The site on this gammaproteobacterial thioredoxin poses a mixed chemical problem. A tryptophan, prolines and small aliphatic residues offer nonpolar surface, but they lie among acidic side chains, an arginine and backbone groups that need water or a hydrogen-bonding partner. An 83-residue minibinder has to accommodate both. None of these binders has been made or assayed, so every structure and outcome is a prediction.

Target sequence: MHLVCSHCGAINRSPDDKDISAAKCGKCQEPIYSNSPIDLNDNTFYRYIEKNDLPVIVDFWASWCGPCKAMAPTFEKVASESDSILFAKVNTENAPSVSADAVIRSIPTLIFFHKGREIDRISGGLGEMQLKQWIMQSISKLGE

Starting binder, the first baseline: QRLTDDEFRRLFRRFAERLSERYLERFLEGGGEDSDFDFRGFFRSQMLIMYLAFRRGKIDDREELERFIEQTEDQLEYEIRRR

Modelled complex:
């Protein structure tokens, strides 16, 4: 499978059955995978969403948003527990083009992407159980 | 119905005026100087995102724009009231 390095953006080929948590980028030698959500902006978003073979969940947030900040620890925790989904976050104040393309009307908004396509989205602050349930629902839509 | 540029500009300007005059006044009267809510950041980012969404064809009719405006106002009301 192809994975985008979280540090330099290089595209790396990894065996489908290999633990990606230990994989190193062939270009920059940093870990390809992060156990924490990575920051994306207008310059890095599309490559990451389009070129990763794993699904990517993106948390759209802003510093002015109280519910966004309240949900962030939950998003981080769920990301640290996953090994088959990539987690990212986009600060809408720093990524207006991406936010406009996604028609982000309110935040927090989570969008589940696979190979550049939006599979599902949900808005509003979620608890851990709600987030995990939404992830399961989004995964089931990949098989359709 | 597709929005024309003139229709968008009128609605956009009217909304920007409502935010910068009516809502800002309410926020400041409610103790906004002591609040952790960044009204200026909210205003700049939301208006820019709306403008770009129109220019890039992601909002192309009046109902979509009004829905965007309504959801933006709902989020602002929430942030003001939770103070």
């Amino acid at each position: 499978m192809h994975l985008v390095c979280s540090h330099c953006g290089a595209i790396n080929r990894s065996p489908d059955d290999k633990d990606i948590s230990a994989a190193k980028c062939g270009k920059c030698q940093e870990p390809i995978y992060s156990n924490s959500p990575i920051d994306l902006n207008d310059n890095t978003f599309y490559r990451y969403i389009e070129k990763n073979d794993l699904p990517v969940i993106v948390d759209f947030w802003a510093s002015w948003c109280g519910p966004c900040k309240a949900m962030a620890p939950t998003f981080e925790k769920v990301a640290s527990e996953s090994d088959s989904i990539l987690f990212a976050k986009v600060n809408t104040e720093n990524a207006p083009s991406v936010s406009a393309d996604a028609v982000i009307r309110s935040i927090p908004t989570l969008i589940f992407f696979h190979k550049g396509r939006e599979i599902d989205r949900i808005s509003g602050g979620l608890g851990e159980m709600q987030l995990k349930q939404w992830i399961m629902q989004s995964i089931s839509k990949l098989g359709e | 119905q597709r929005l024309t540029d003139d229709e968008f500009r009128r609605l956009f300007r009217r909304f920007a005026e409502r935010l910068s005059e009516r809502y800002l006044e309410r926020f400041l009267e409610g103790g906004g100087e002591d609040s952790d809510f960044d009204f200026r950041g909210f205003f700049r980012s939301q208006m820019l995102i709306m403008y770009l969404a129109f220019r890039r064809g992601k909002i192309d009719d009046r109902e979509e724009l009004e829905r965007f405006i309504e959801q933006t106002e709902d989020q602002l009301e929430y942030e003001i009231r939770r103070r």

The first candidate combines Q46M, L48I, I59T and E79M, and the predicted verdict for binding is a large impairment. In the baseline, binder Gln46 lies against target Trp64, Leu48 rests on Pro96, Ile59 grazes Val103, and Glu79 hydrogen-bonds to the backbone of Gly66. Methionine cannot reproduce that bond well, but the candidate has no reliable placement on the target, and no single swap can be blamed.

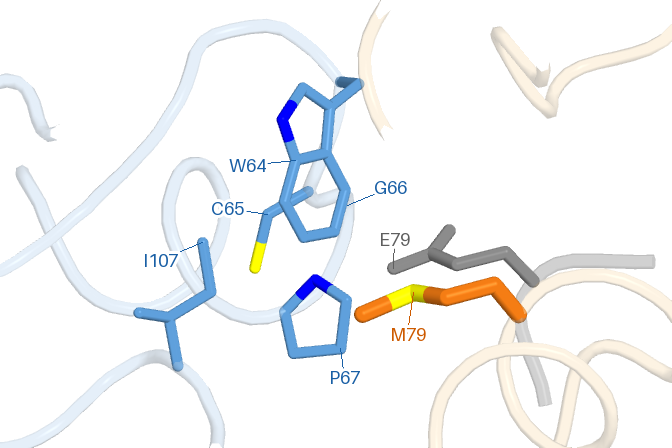
E79M near target Trp64, Cys65, Gly66 and Pro67, with the old side chain gray, the new one orange and target residues blue. In every panel, a dashed line is a polar contact in that particular model; only those that persist from model to model count as bonds in the text.

Carrying L52D, the design is predicted to be a much weaker binder than the baseline. Leu52, on the binder's second helix, covers target Pro96; with aspartate, no trustworthy complex emerges. A carboxylate probably pays heavily to shed water beside a ring that offers no hydrogen bond in return.

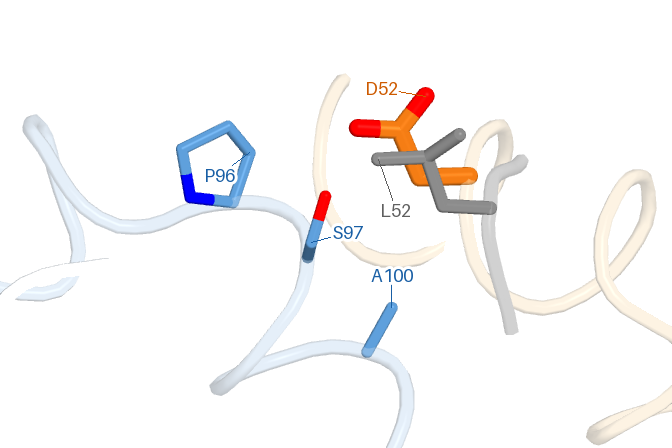
L52D beside target Pro96, Ser97 and Ala100.

Set against the baseline, the E79I candidate is inferior in modelled binding. Isoleucine at this third-helix position touches target Trp64 but gives up the hydrogen bond to Gly66. Binder Ile59 gains contact with Val103, while Gln75 loses its packing against Ile107. The new nonpolar contacts apparently do not repay those losses.

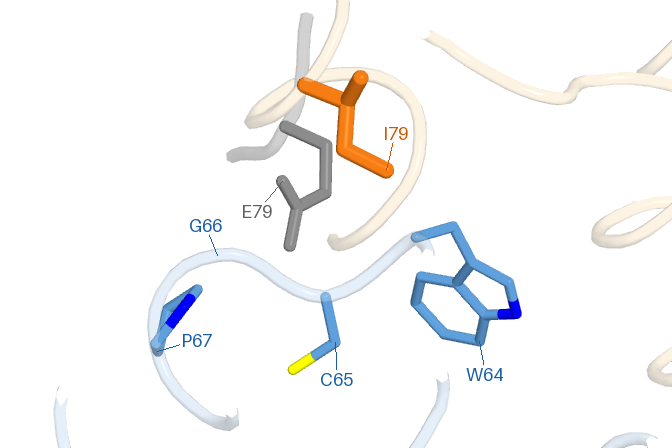
E79I beside target Trp64, Cys65, Gly66 and Pro67.

As far as predicted binding goes, the set I49M, L52K, A53E and E79K is severely detrimental. Binder Ile49, Leu52 and Ala53 normally cover target Pro96, Ser99 and Ala100. The swaps bring charges onto that largely nonpolar patch and reverse the charge facing Gly66. Either could do harm, and the binding mode is too uncertain to separate them.

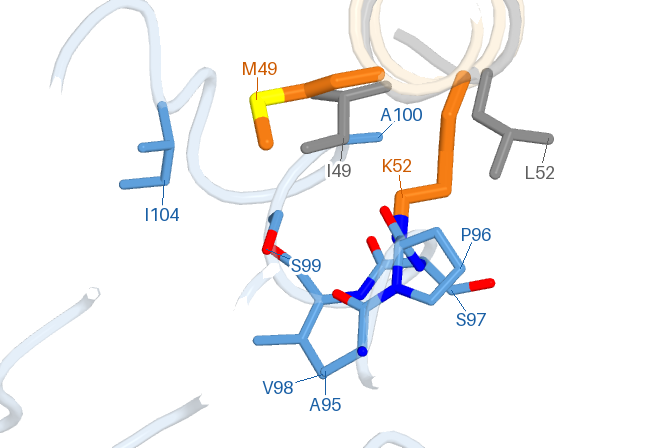
I49M and L52K near target Pro96, Ser99 and Ala100, with the candidate laid onto the baseline's pose.

If F42Y is introduced, the computed verdict is a large impairment. Phe42, on the binder's second helix, lies against target Trp64. Tyrosine adds only a hydroxyl, yet the complex can no longer be modelled with confidence. The position may lack room or a partner for that group, though no contacts are available to confirm this.

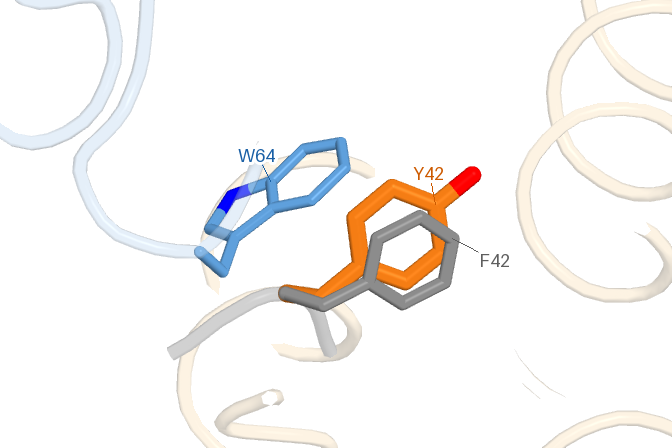
F42Y next to target Trp64.

With L52V, the design is probably a far weaker binder than the baseline. It finds no dependable fit, although valine is nonpolar like the leucine that covers target Pro96. Hydrophobicity alone seems insufficient: valine is shorter, branches nearer the backbone and suits a helix less well.

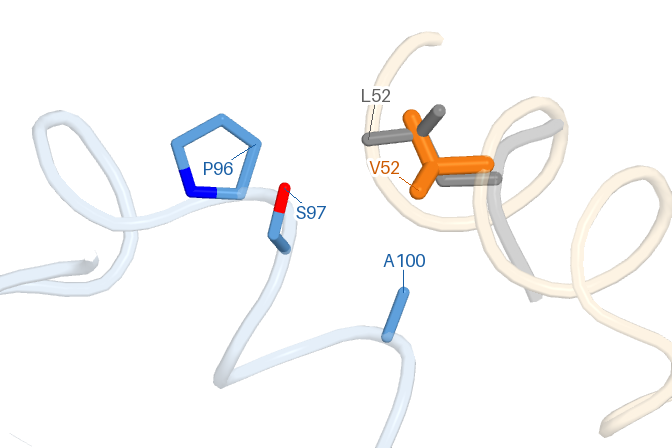
L52V beside target Pro96, Ser97 and Ala100.

The I49V candidate comes out inferior to the baseline in predicted binding. Valine in the second helix still touches target Ser99 and Ala100, while binder Phe68 loses contact with Ile104. Removing a methyl group may loosen the packing, but the contacts say little about why.

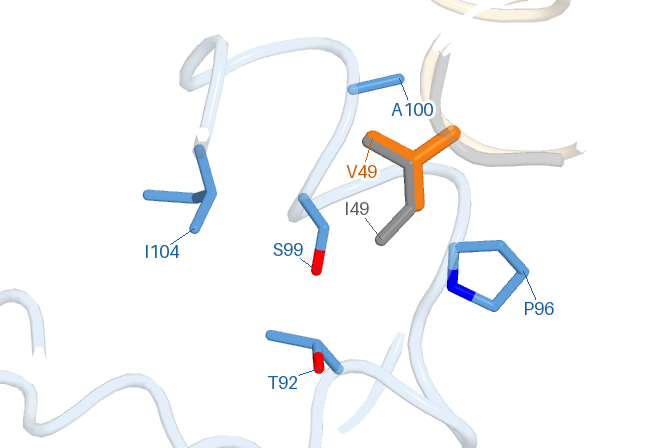
I49V among target Thr92, Pro96, Ser99, Ala100 and Ile104.

For modelled binding, combining L52F, K58Q, Q71N and Y78F is strongly detrimental. The original binder residues meet target Pro96, the Asp101 and Val103 pair, Arg105 and Pro67, respectively; the candidate has no convincing docked arrangement. Phenylalanine may be too bulky at 52, consistent with a need for leucine's shape, but the other swaps could contribute.

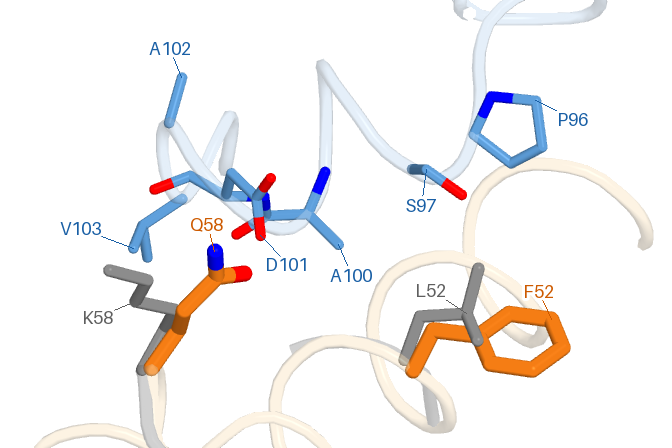
L52F and K58Q near target Pro96, Asp101 and Val103, with the candidate laid onto the baseline's pose.

If T72Y is introduced, the predicted verdict is a large improvement. Thr72, on the binder's third helix, only brushes target Arg105, whereas tyrosine settles against it. An aromatic face suits arginine's flat, positive guanidinium group, which plausibly explains the gain. Elsewhere, binder Arg56 gains a hydrogen bond to the Ser97 backbone, and Glu79 adds contact with Trp64 and Cys65. Phe68 loses Ile104 here too, so that contact appears dispensable. This candidate becomes the baseline.

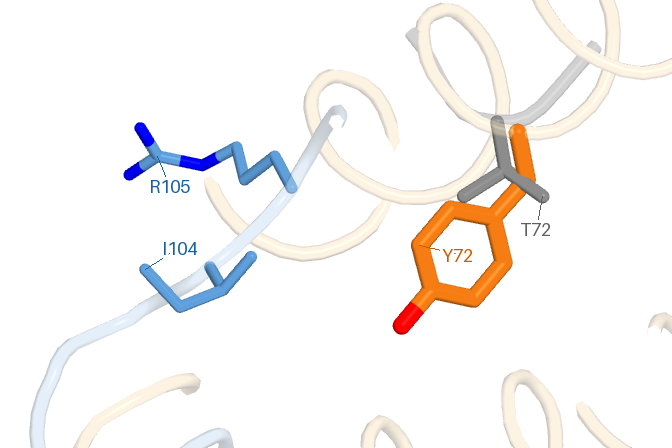
T72Y beside target Ile104 and Arg105.

Carrying E17R, R56I, F68W and Y78W, the design is expected to be a stronger binder than the baseline. Trp68, on the third helix, keeps target Val103 and Arg105 and recovers Ile104, perhaps through its broader ring. Ile56 trades arginine's hydrogen bonds to Ser97 and salt bridge with Asp101 for packing against Ala100 and Asp101. Trp78 stays on Pro67, and first-helix position 17 makes no lasting target contact with either side chain. Binder Ile49 also reaches Thr92, and Gln71 hydrogen-bonds to Ser106. The credit cannot be divided, and all four swaps enter the baseline.

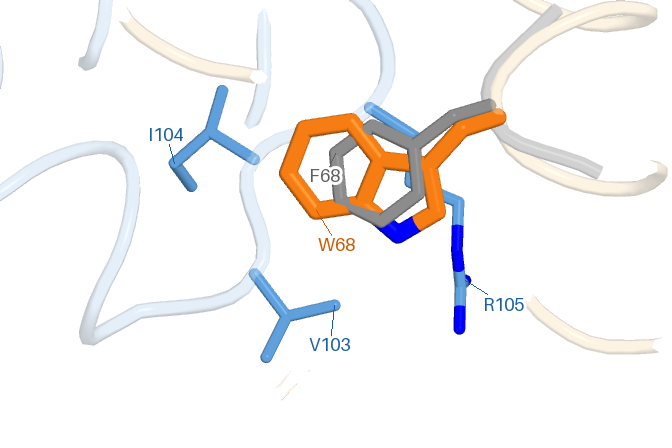
F68W beside target Val103, Ile104 and Arg105.

The candidate with D38N, F42L, E64K and R67Q is far inferior to the baseline in computed binding. Asn38 and Gln67 remove like-charge pairings with target Glu93 and Arg105, which might be expected to help. However, binder Lys64 forfeits the glutamate's salt bridge to Arg105, and Gln67 hardly reaches that arginine. Leu42 still touches target Trp64, but binder Ser45 loses its hydrogen bond to it. These losses may outweigh the electrostatic relief, though none is tested alone.

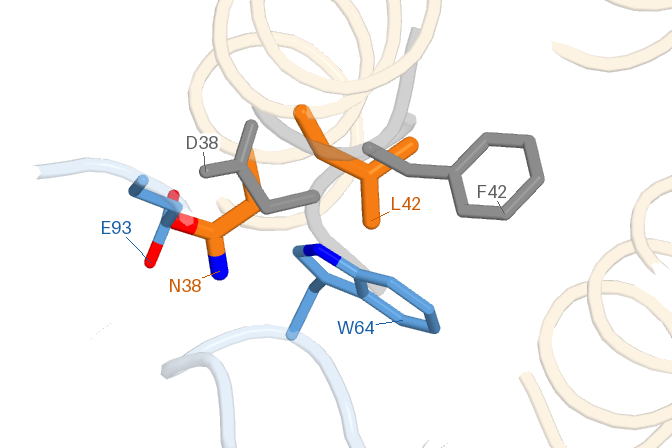
F42L and D38N near target Trp64 and Glu93.

As far as predicted binding goes, K58R is detrimental. In the binder loop between the second and third helices, arginine keeps lysine's contacts with target Asp101 and Val103 and adds a salt bridge and a backbone hydrogen bond to Asp101. Binder Gln71 loses its bond to Ser106. The contacts do not clearly explain the decline; new polar bonds may simply fail to repay the water they displace.

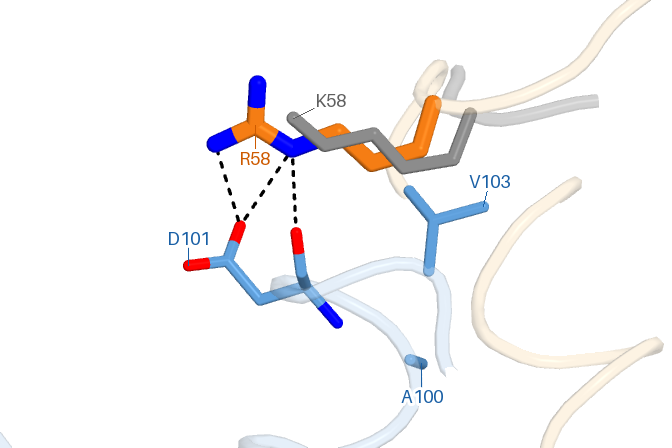
K58R beside target Ala100, Asp101 and Val103.

If L48E, I56R, R67E and Q71A are introduced, the modelled verdict is essentially no change. Glu48 still lies against target Pro96, and Arg56 regains its bonds to Ser97 and Asp101. Glu67 turns a repulsion with Arg105 into a salt bridge, but binder Glu64 loses its own bridge to that residue. Ala71 touches Arg105 and cannot bond to Ser106. Gains and losses may cancel, and the baseline stays.

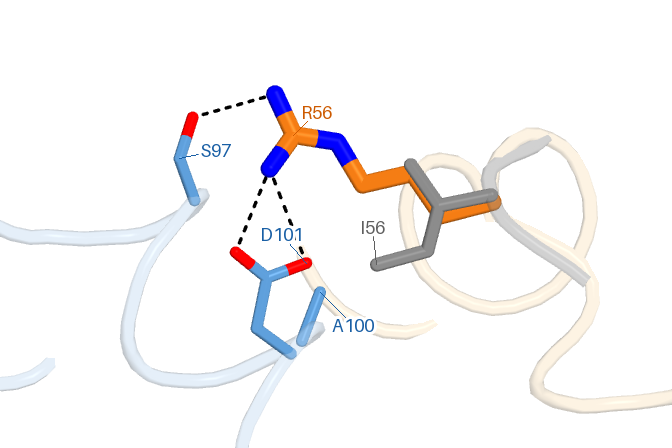
I56R beside target Ser97, Ala100 and Asp101.

With F43K, the design is probably a weaker binder than the baseline. Neither side chain at this second-helix position holds a steady target contact, yet binder Ile49 loses touch with Thr92. The effect looks indirect: phenylalanine may support the binder's own fold.

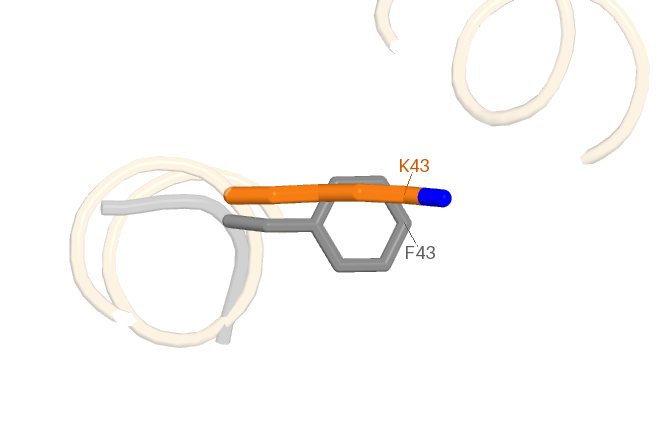
F43K, with no target residue close enough to draw.

Set against the baseline, the Y51A candidate is about indistinguishable in predicted binding. Tyr51 also sits on the second helix without engaging the target, and so does its replacement. This ring seems unnecessary for binding, but the swap is not carried forward.

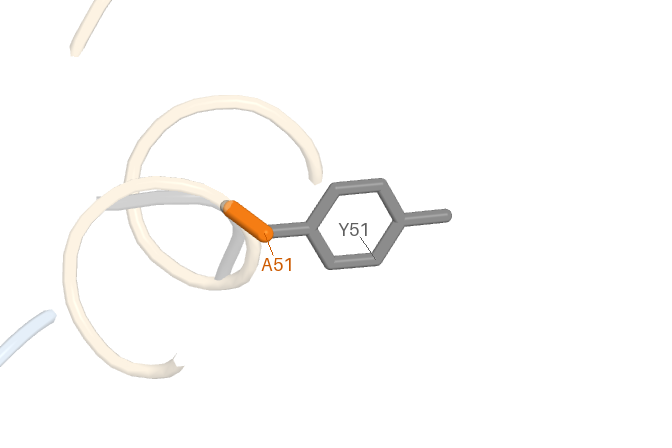
Y51A, with no target residue near enough to show.

For computed binding, F42R is strongly detrimental. Arginine still lies against target Trp64, but the hydrogen bonds from binder Ser45 to Trp64 and from Gln71 to Ser106 disappear. Taken with tyrosine and, less cleanly, leucine, this suggests that position 42 needs phenylalanine's shape and wholly nonpolar ring.

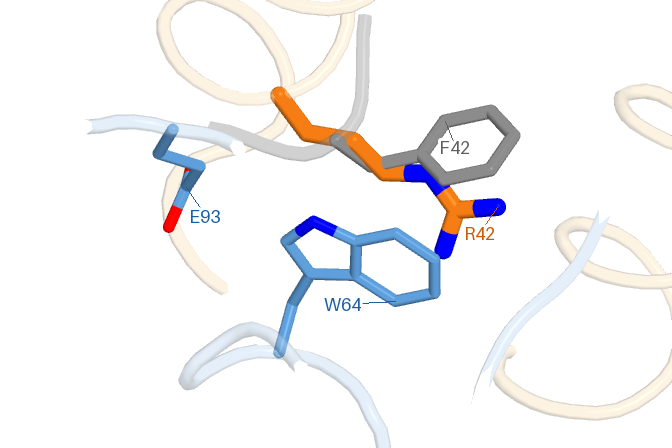
F42R near target Trp64 and Glu93.

If E79P is introduced, the predicted verdict is impairment. Glu79 touches target Trp64 and Cys65 and bonds to the Gly66 backbone; proline keeps none of this and may distort the third helix. Binder Gln75 also shifts its packing from Ile107 to Ser106. As with isoleucine, losing the backbone bond is a plausible cost.

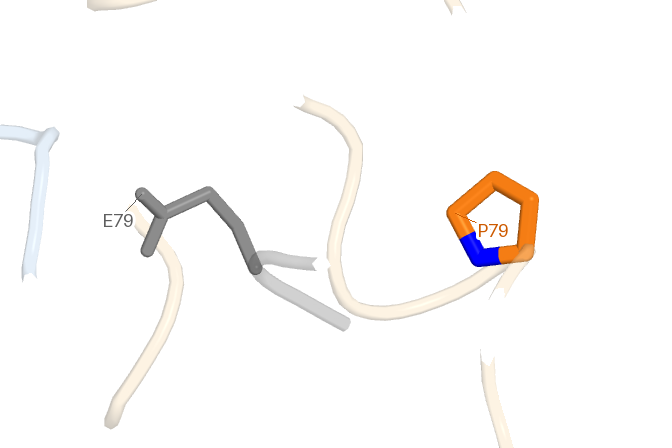
E79P, with the old binder laid onto the new pose and no target residue close enough to draw.

The best design carries T72Y together with E17R, R56I, F68W and Y78W. It is predicted to bind far better than the starting binder, with a confidently modelled interface.

Final sequence: QRLTDDEFRRLFRRFARRLSERYLERFLEGGGEDSDFDFRGFFRSQMLIMYLAFRIGKIDDREELERWIEQYEDQLEWEIRRR

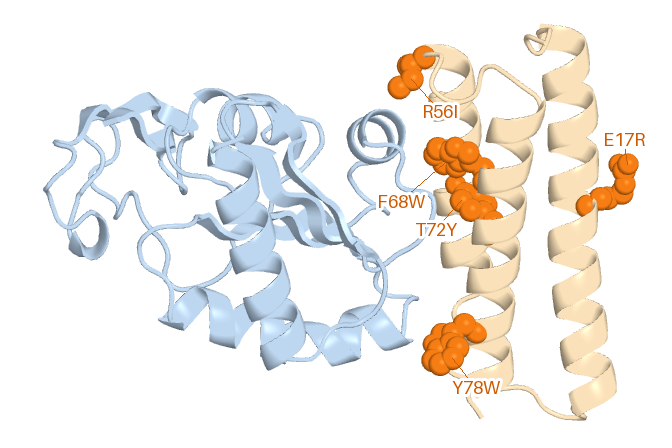
The final complex, with the target pale blue, the binder pale orange and side chains that differ from the start as orange spheres.

The predictions favor a binder that covers the nonpolar patches with closely fitted side chains. Target Trp64 is best served by phenylalanine at binder position 42, with Ser45 hydrogen-bonding alongside. The surface from Pro96 to Ala100 favors leucine at 52 and isoleucine at 49. Arg105 favors an aromatic partner, with Tyr72 the clearest single gain. Trp68, Ile56 and Trp78 are supported only as part of a group, and position 56 also appears to tolerate arginine. Among polar residues, the models favor glutamate at 79 for the Gly66 backbone and lysine over arginine at 58, while an acid at 64 or 67 can pair with Arg105.

The changes to avoid, on these predictions, are charge or altered shape at 42 and 52, a shorter side chain at 49, and loss of the hydrogen-bond acceptor at 79. Away from the target, Tyr51 appears expendable, whereas Phe43 is better kept.